Researcher: How does the starting design, an antibody Fv, sit on its target, a Clostridium 2'-5' RNA ligase?

The target sequence is MKYYIVALFDENTYQIISPIQKNMSKKFRANRNSPAPFVLLSAIENPNLDKLYPIVDKIVAPYKSFRIDASDSVYLFEPTKSINLKVDDKGYIKRLSRSLFDMLELNGFSVKSFEDNFVSLANLVYIPRDYKKQSLKLNFPDIYDENSCVKLRIKSIEIWKLPTVKKNTPLKSYVLKDF

The starting design is VH: EVKLHQSGAELVNPGASVKISCKAPGYTLTLRYVEWVKQRPGHGLEWIGEINAKSGSTNYNEKFKDKATFTADTSSNTAYMQLSSLTSDDSAVYYCAKFLLLYWGQGTTVTVSS VL: DIELTQSPSSMYASLGERVTITCKASQDHNILMNWFQQKPGKSPKTLIYHGKSLLDGVPSRFSGSGSGQDYSLIISSLEFEDMGIYYCLQMGVDSITFGGGTKLELK

Predicted structure:
């Protein structure tokens, strides 16, 4: 049994990136059952959920809603067969993912270790096959500023049971308060 | 409780280098993130940076990027910090820590002679 | 970098007294605030992590509170063994910064 802990965006952010997701879906013939875009924070195998929830509760509790920077670069991530938007946040998303990883491992959970750059990716769509081109630049001038950057807002954290699907019902959902 | 053991105190000449080790005896783990901290009287505590010992990825405080070098040896479950081109400003107690500074080593005193 | 200002820098308190030590952040960010105690010649000992989570084995007289820019460490009833220096630290971004410390001495 495999589970994801994911960061999700607010509704305004989903409206902003929806044209990008639709474009990538058409370009790469994406799986129509892909979930909403998300940032993967942690991946856990065979957890005891009753022990997992209190730990995640404590780690998420101090967080408020925050923004991350998305670039106009998309990246193929072969381990999950997904098209991802490159993101950066100066540390909030990295610290959250790091806190989850460290505290879960300290408490004996089997936490999946990916490459260090995994949390620098926002999942857009799943694809049916690998493509030779590993990255490309987007052309959405109405979305990106003069520095090829757009702000996305993280609004919630959720725990998902794999496989992830378009109409996923989370096991837990944490709505982050505003500043 | 996680216990971290550091190498012993060092007395070194200016311009030399020193290498401090950090290990978790009796604890079979993949030593992933290890944090390093400097403590000087009158200057408080300063975060030097961190290493993911499994991947080798490092993150240095800009102040220390030309002073400190992190390495790790997964076969010995040991993380290392090398301090180079030592000056009197480098005389301090240096700590390793794990789990985002939740558990701390006993400290290693480095004294740079005049 | 986020600067942390601890208050007071030192204080005297009596056994059984309620002690409050404050830590003010220079900016209102998502701040993961830890508190640790350091006794002379000893390594730091973490008391509170992630704002208010008590580390296992730490006496329940210790608590953390606050959010935004203003955080406090509270000792509900001071014990003799609580003498030492108390520090806050934050991990809100890629860098980690520390408060200047609060020396707690017996009155």
């Amino acid at each position: 049994m495999k589970y994801y802990i994911v960061a999700l965006f607010d509704e305004n952010t989903y409206q902003i990136i929806s044209p990008i997701q639709k474009n990538m879906s058409k370009k790469f013939r994406a799986n129509r059952n892909s979930p909403a875009p998300f940032v993967l924070l942690s991946a856990i195998e065979n957890p005891n959920l009753d022990k997992l929830y209190p730990i995640v509760d404590k780690i998420v509790a101090p967080y408020k809603s925050f923004r991350i920077d998305a670039s106009d670069s998309v990246y193929l991530f072969e381990p999950t067969k997904s098209i991802n938007l490159k993101v950066d946040d100066k540390g909030y998303i990295k610290r959250l993912s790091r806190s989850l990883f460290d505290m879960l491992e300290l408490n004996g959970f089997s936490v999946k270790s990916f490459e260090d750059n995994f949390v620098s990716l926002a999942n857009l769509v799943y694809i049916p096959r690998d493509y030779k081109k590993q990255s490309l630049k987007l052309n959405f001038p109405d979305i990106y500023d003069e520095n090829s950057c757009v702000k996305l807002r993280i609004k919630s954290i959720e725990i998902w049971k794999l496989p992830t699907v378009k109409k996923n019902t989370p096991l837990k959902s944490y709505v982050l308060k505003d500043f | 409780e996680v216990k971290l053991h550091q190498s012993g105190a060092e007395l070194v000449n200016p311009g030399a280098s020193v290498k401090i080790s950090c290990k978790a005896p009796g604890y079979t783990l993949t030593l992933r993130y290890v944090e390093w901290v400097k403590q000087r009287p009158g200057h408080g505590l300063e975060w030097i940076g961190e290493i993911n010992a499994k991947s080798g990825s490092t993150n240095y405080n800009e102040k220390f990027k030309d002073k400190a070098t992190f390495t790790a040896d997964t076969s010995s479950n040991t993380a290392y910090m090398q301090l180079s081109s030592l000056t009197s400003d480098d005389s301090a107690v240096y700590y390793c820590a794990k789990f985002l500074l939740l558990y701390w080593g006993q400290g290693t005193t480095v004294t740079v002679s005049s | 970098d986020i600067e942390l200002t601890q208050s007071p820098s030192s204080m005297y308190a009596s056994l059984g007294e309620r002690v409050t030590i404050t830590c003010k952040a220079s900016q209102d960010h998502n701040i993961l605030m830890n508190w640790f105690q350091q006794k002379p010649g000893k390594s730091p000992k973490t008391l509170i992590y992630h704002g208010k989570s008590l580390l296992d084995g730490v006496p329940s007289r210790f608590s953390g509170s606050g959010s935004g820019q203003d955080y406090s460490l509270i000792i509900s009833s001071l014990e003799f063994e609580d003498m030492g220096i108390y520090y806050c630290l934050q991990m809100g971004v890629d860098s980690i910064t520390f408060g200047g410390g609060t020396k707690l001495e017996l009155k």

Modeller: It lies along a target helix carrying R95, R98, M103 and L106. Heavy E35 and E50 form salt bridges with R98, while the light chain reaches over to P62, Y63, K64 and Y92. Binder residues are labelled heavy or light and numbered sequentially along each chain; the others belong to the target. All structures and outcomes here are model predictions, untested by experiment.

Researcher: What does S to T at heavy position 55 do?

Modeller: Predicted binding is about the same. Threonine keeps serine's hydrogen bond to target D116 and adds some packing against it, to no evident benefit. The starting design remains the baseline.

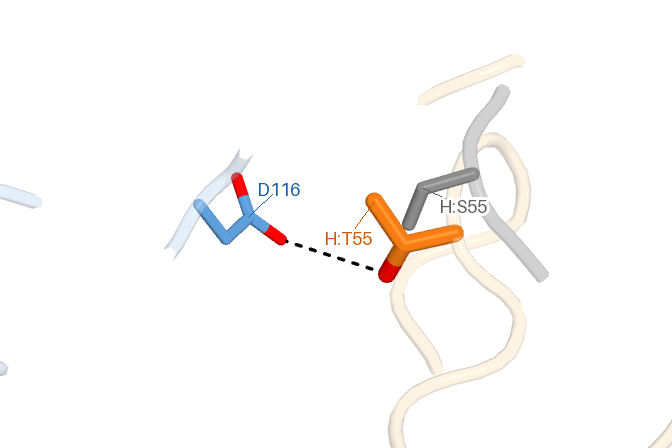
S to T at heavy position 55 beside target D116, with the old side chain gray, the new one orange and target residues blue. Only one of the repeated predictions is pictured each time, with dashes for its possible hydrogen bonds; the text follows the consensus of the predictions, so the two can differ.

Researcher: And R to L at heavy position 32?

Modeller: That also leaves predicted binding level. Arginine rests on target F101 and forms a salt bridge with E105, whereas leucine packs against both. Nonpolar contact may make up for the lost charge pair. The swap is not kept.

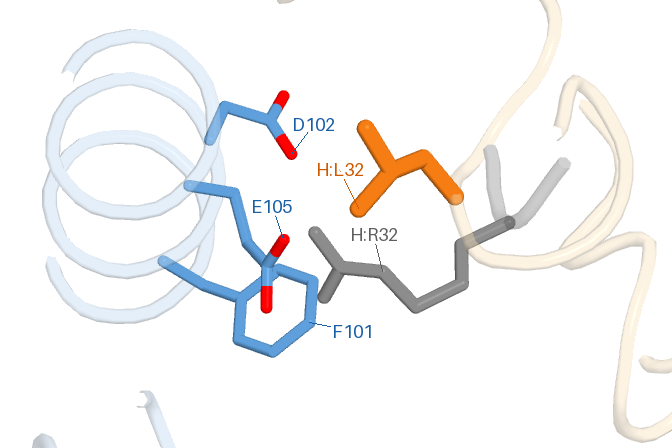
R to L at heavy position 32, with target F101, D102 and E105.

Researcher: What about K to E at heavy position 54 with N to M at light position 30?

Modeller: Predicted binding is stronger, and this variant becomes the baseline. Heavy K54 has no lasting contact, and the glutamate only grazes target S113. Light N30 lies against Y63, K64 and Y92. Methionine gives up its hydrogen bonds to K64 and Y92, but extends the packing to F66 and F179, and its backbone bonds to R95. A flexible, nonpolar side chain plausibly suits this aromatic patch, though neither swap can be credited alone.

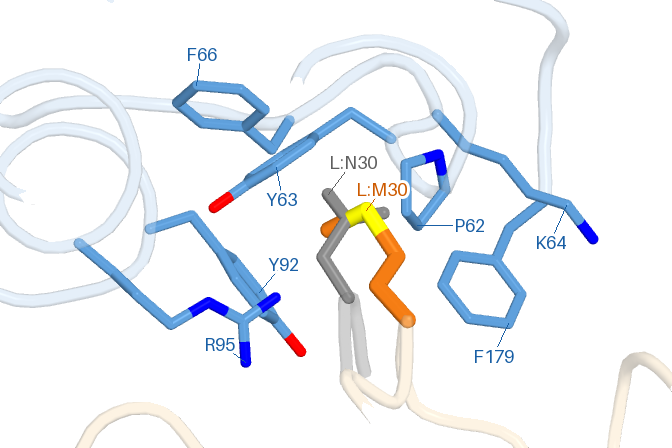
N to M at light position 30, with target Y63, K64, F66, Y92, R95 and F179.

Researcher: How does E to R at heavy position 50 fare with D to Y at light position 28?

Modeller: There is no real change in predicted binding, so the baseline stands. Heavy position 50 trades a salt bridge with target R98 for packing that brings two positive charges together. Light Y28 settles against F179, which the aspartate only brushes. That might offset the repulsion, or both effects may be small.

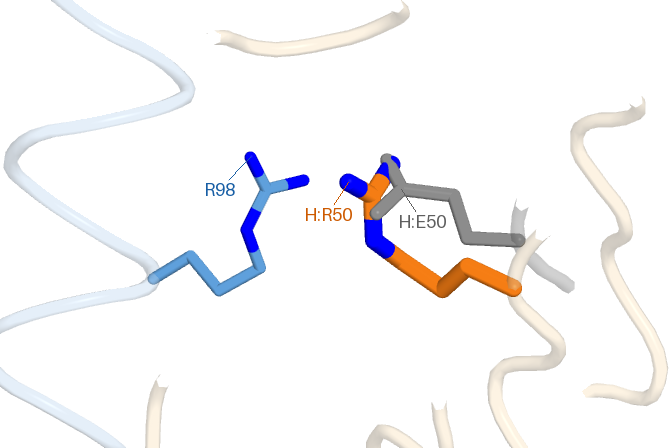
E to R at heavy position 50, beside target R98.

Researcher: What happens with F to A at heavy position 99?

Modeller: Predicted binding holds steady. Phenylalanine covers target D102 and L106, while alanine reaches only D102. Heavy V2 and Y27 pick up contact with L106, perhaps compensating for the missing ring. The baseline keeps phenylalanine.

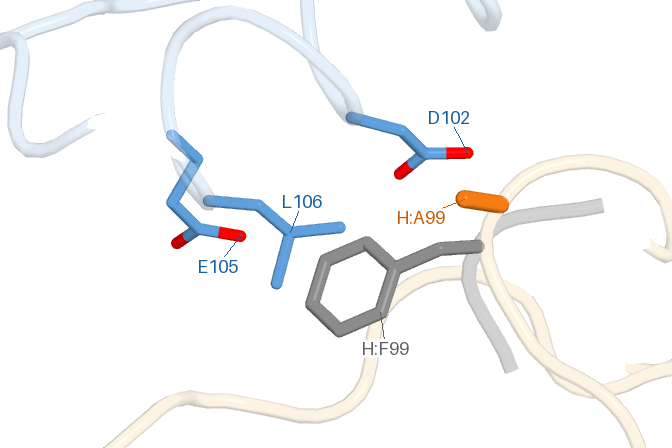
F to A at heavy position 99, with target D102, E105 and L106.

Researcher: And Y to F at heavy position 103?

Modeller: It makes little difference to predicted binding. Either ring lies against target L106, suggesting that the hydroxyl contributes little. Tyrosine stays.

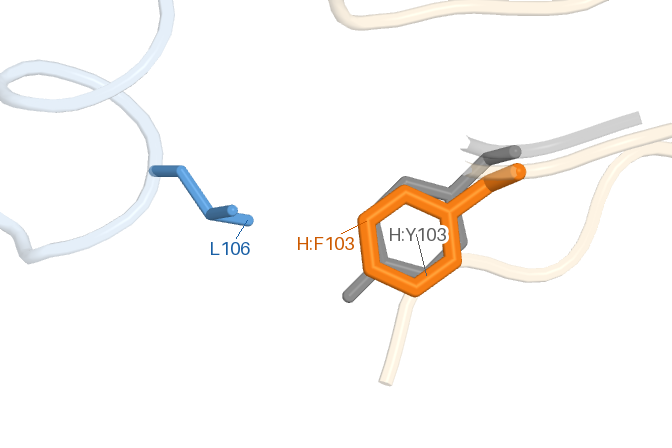
Y to F at heavy position 103, beside target L106.

Researcher: In the light chain, what about D to K at position 28 with Y to P at position 49?

Modeller: This variant is weaker in predicted binding and is dropped. Light K28 loses the aspartate's glancing contact with target F179. Light Y49, a framework residue, packs against M103, and proline loses that contact. Proline could also distort the backbone leading into the second light-chain binding loop, but the lysine may share responsibility.

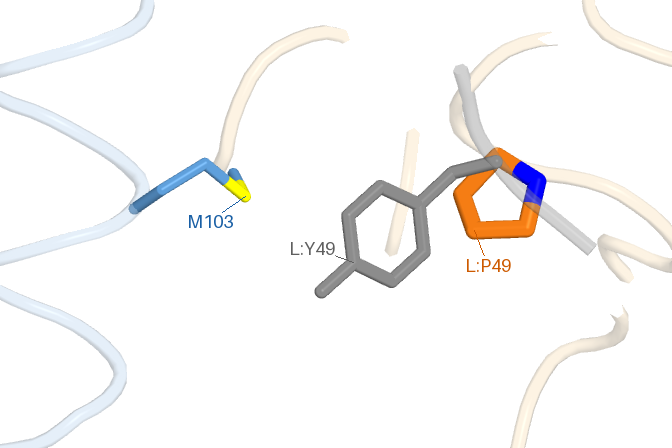
Y to P at light position 49, with target M103.

Researcher: What does L to V at light position 32 give?

Modeller: Much the same predicted binding. Leucine touches target P62 and R95; the shorter valine keeps only P62, while light H50 gains contact with I59. A smaller nonpolar residue seems tolerated, but the baseline retains leucine.

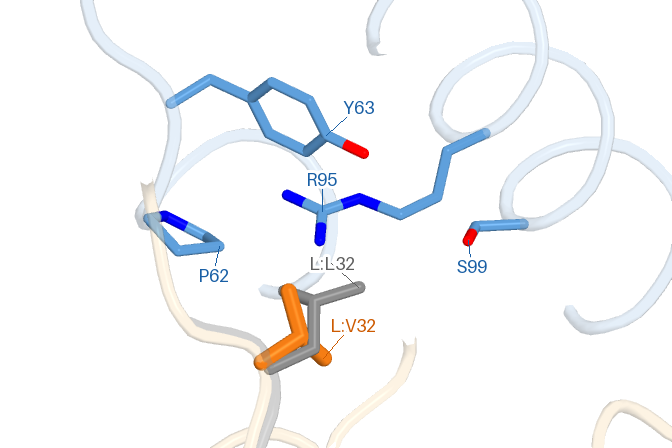
L to V at light position 32, with target P62, Y63, R95 and S99.

Researcher: And L to K at that position, together with G to K at light position 92?

Modeller: Predicted binding is far weaker, so neither swap is kept. Light K32 leaves target P62 and R95 to lie on Y63 and hydrogen-bond to S99. Light K92 leans on Y92, where glycine just skims R95. The backbone bonds from light H29 to Y92 and light M30 to R95 disappear. Two new positive charges near R95 probably meet repulsion, and replacing glycine may crowd the loop, though the two effects cannot be separated.

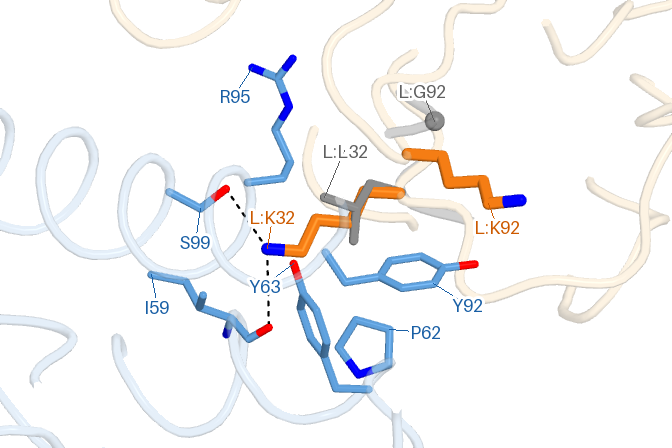
L to K at light position 32 and G to K at light position 92, with target P62, Y63, Y92, R95 and S99.

Researcher: How about H to D at light position 29?

Modeller: Predicted binding is essentially unchanged. Histidine bonds to target Y92 through its backbone, and aspartate does so through its side chain. One hydrogen bond apparently stands in for the other, and the baseline stays.

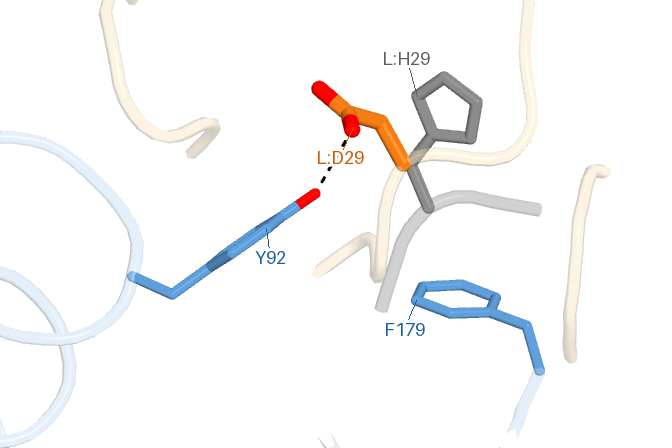
H to D at light position 29, with target Y92 and F179.

Researcher: What if the light chain takes H to V at position 29, M to N at position 30 and V to P at position 93?

Modeller: Predicted binding comes out weaker, and the variant is set aside. Light V29 loses the backbone bond to target Y92 and hardly touches it. Light N30 regains its bond to the K64 backbone but loses F66 and the bond to R95. Light P93 packs on G91 and Y92 just as valine does. A looser fit of the first light-chain loop may be the cause, but no single swap is isolated.

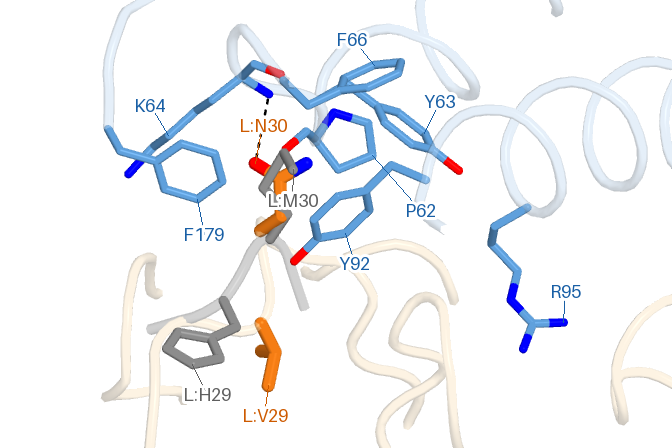
M to N at light position 30 and H to V at light position 29, with target Y63, K64, F66, Y92, R95 and F179.

Researcher: And in the same chain, I to N at position 31, S to N at position 53 and V to P at position 93?

Modeller: This combination has stronger predicted binding and becomes the baseline. Light N31 rests against target P62, where isoleucine has no stable contact. Light N53 packs on K58 and hydrogen-bonds to its backbone, while serine scarcely reaches it. Light P93 again keeps the contacts with G91 and Y92. The asparagines may help by widening the interface, and proline may stiffen its loop. Since that proline appears in both a weaker and a stronger prediction, its own effect is unresolved.

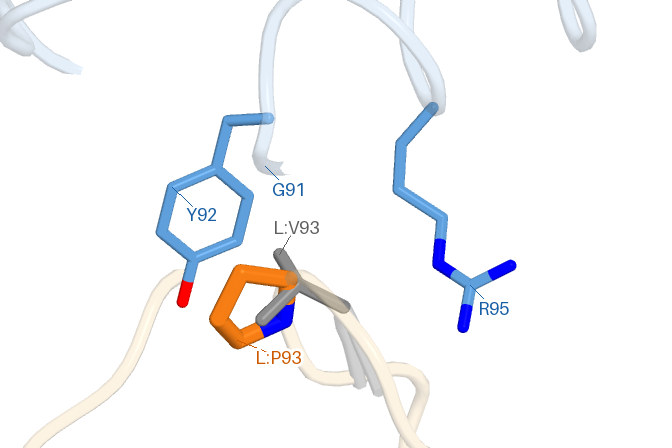
V to P at light position 93, with target G91, Y92 and R95.

Researcher: What comes of L to D at heavy position 100?

Modeller: Predicted binding gets stronger, and the aspartate joins the baseline. Leucine packs against target R98 and S99. Aspartate forms salt bridges with both R95 and R98 and a hydrogen bond to S99, although heavy E50 loses its bridge to R95. This swap comes alone, so the gain is its own, most likely because a carboxylate complements the two arginines in a way leucine cannot.

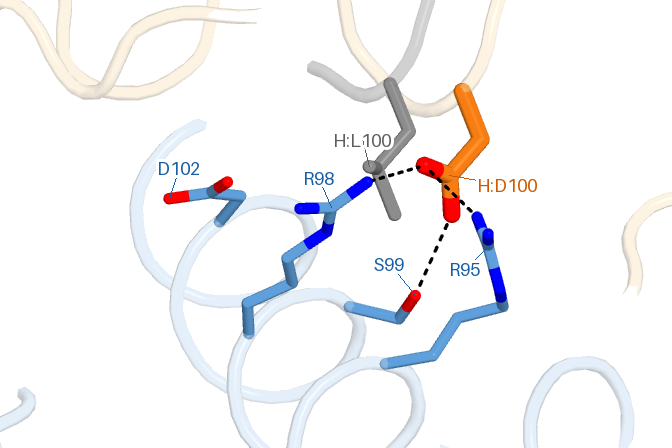
L to D at heavy position 100, with target R95, R98, S99 and D102.

Researcher: And S to V at heavy position 57?

Modeller: No appreciable shift in predicted binding. Both side chains only brush target K94, so there seems little to gain or lose. Serine stays.

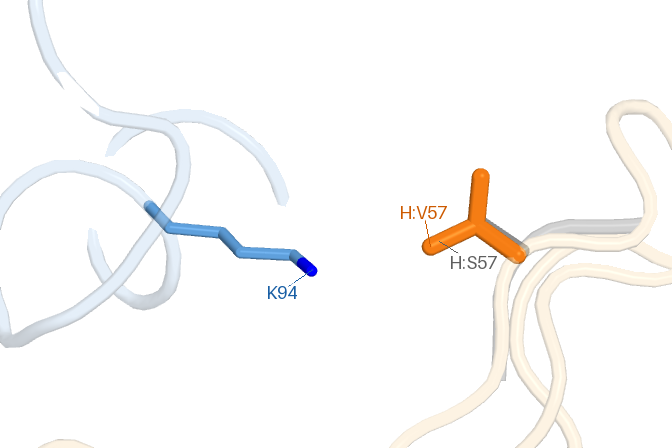
S to V at heavy position 57, beside target K94.

Researcher: What about L to Y at heavy position 29 with M to S at light position 30?

Modeller: Predicted binding matches the baseline, which is retained. Heavy Y29 lies against target E105 as leucine does. Light S30 gives up packing on Y63, K64, F66 and F179, keeps Y92 and hydrogen-bonds to the K64 backbone. The contacts do not fully explain why this costs so little. The new bond or the tyrosine may compensate, so methionine cannot be called essential.

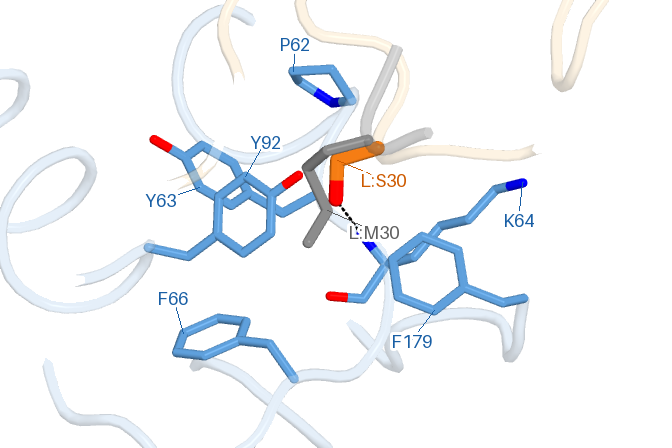
M to S at light position 30, with target Y63, K64, F66, Y92 and F179.

Researcher: Which design is best overall?

Modeller: The baseline carrying heavy E54 and D100 with light M30, N31, N53 and P93. Its predicted binding is far stronger than the starting design's, and its interface is modelled with confidence.

Its sequence is VH: EVKLHQSGAELVNPGASVKISCKAPGYTLTLRYVEWVKQRPGHGLEWIGEINAESGSTNYNEKFKDKATFTADTSSNTAYMQLSSLTSDDSAVYYCAKFDLLYWGQGTTVTVSS VL: DIELTQSPSSMYASLGERVTITCKASQDHMNLMNWFQQKPGKSPKTLIYHGKNLLDGVPSRFSGSGSGQDYSLIISSLEFEDMGIYYCLQMGPDSITFGGGTKLELK

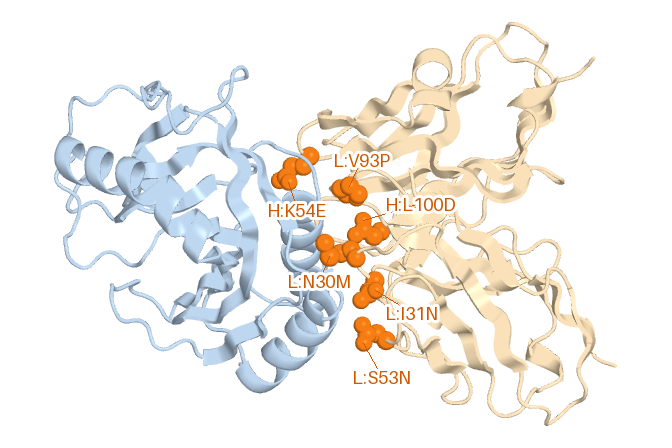
The final complex, with the target pale blue, the binder pale orange and side chains that differ from the start as orange spheres.

Researcher: So what does this target want from a binder?

Modeller: The predictions most clearly favor an acidic side chain at heavy position 100, facing target R95 and R98. Heavy E35 and E50 also pair with R98, though the charge at heavy position 50 appears negotiable. Nonpolar heavy residues V2, F99 and L102 cover the M103 and L106 patch, with some latitude in size at heavy position 99.

On the light chain, they favor close packing around target P62, Y63 and Y92. Methionine at position 30, asparagines at 31 and 53 and proline at 93 are supported only in combination, while leucine or valine serves at 32. They disfavor paired lysines at light positions 32 and 92, near target R95, as well as light K28 with P49, and light V29 with N30 and P93.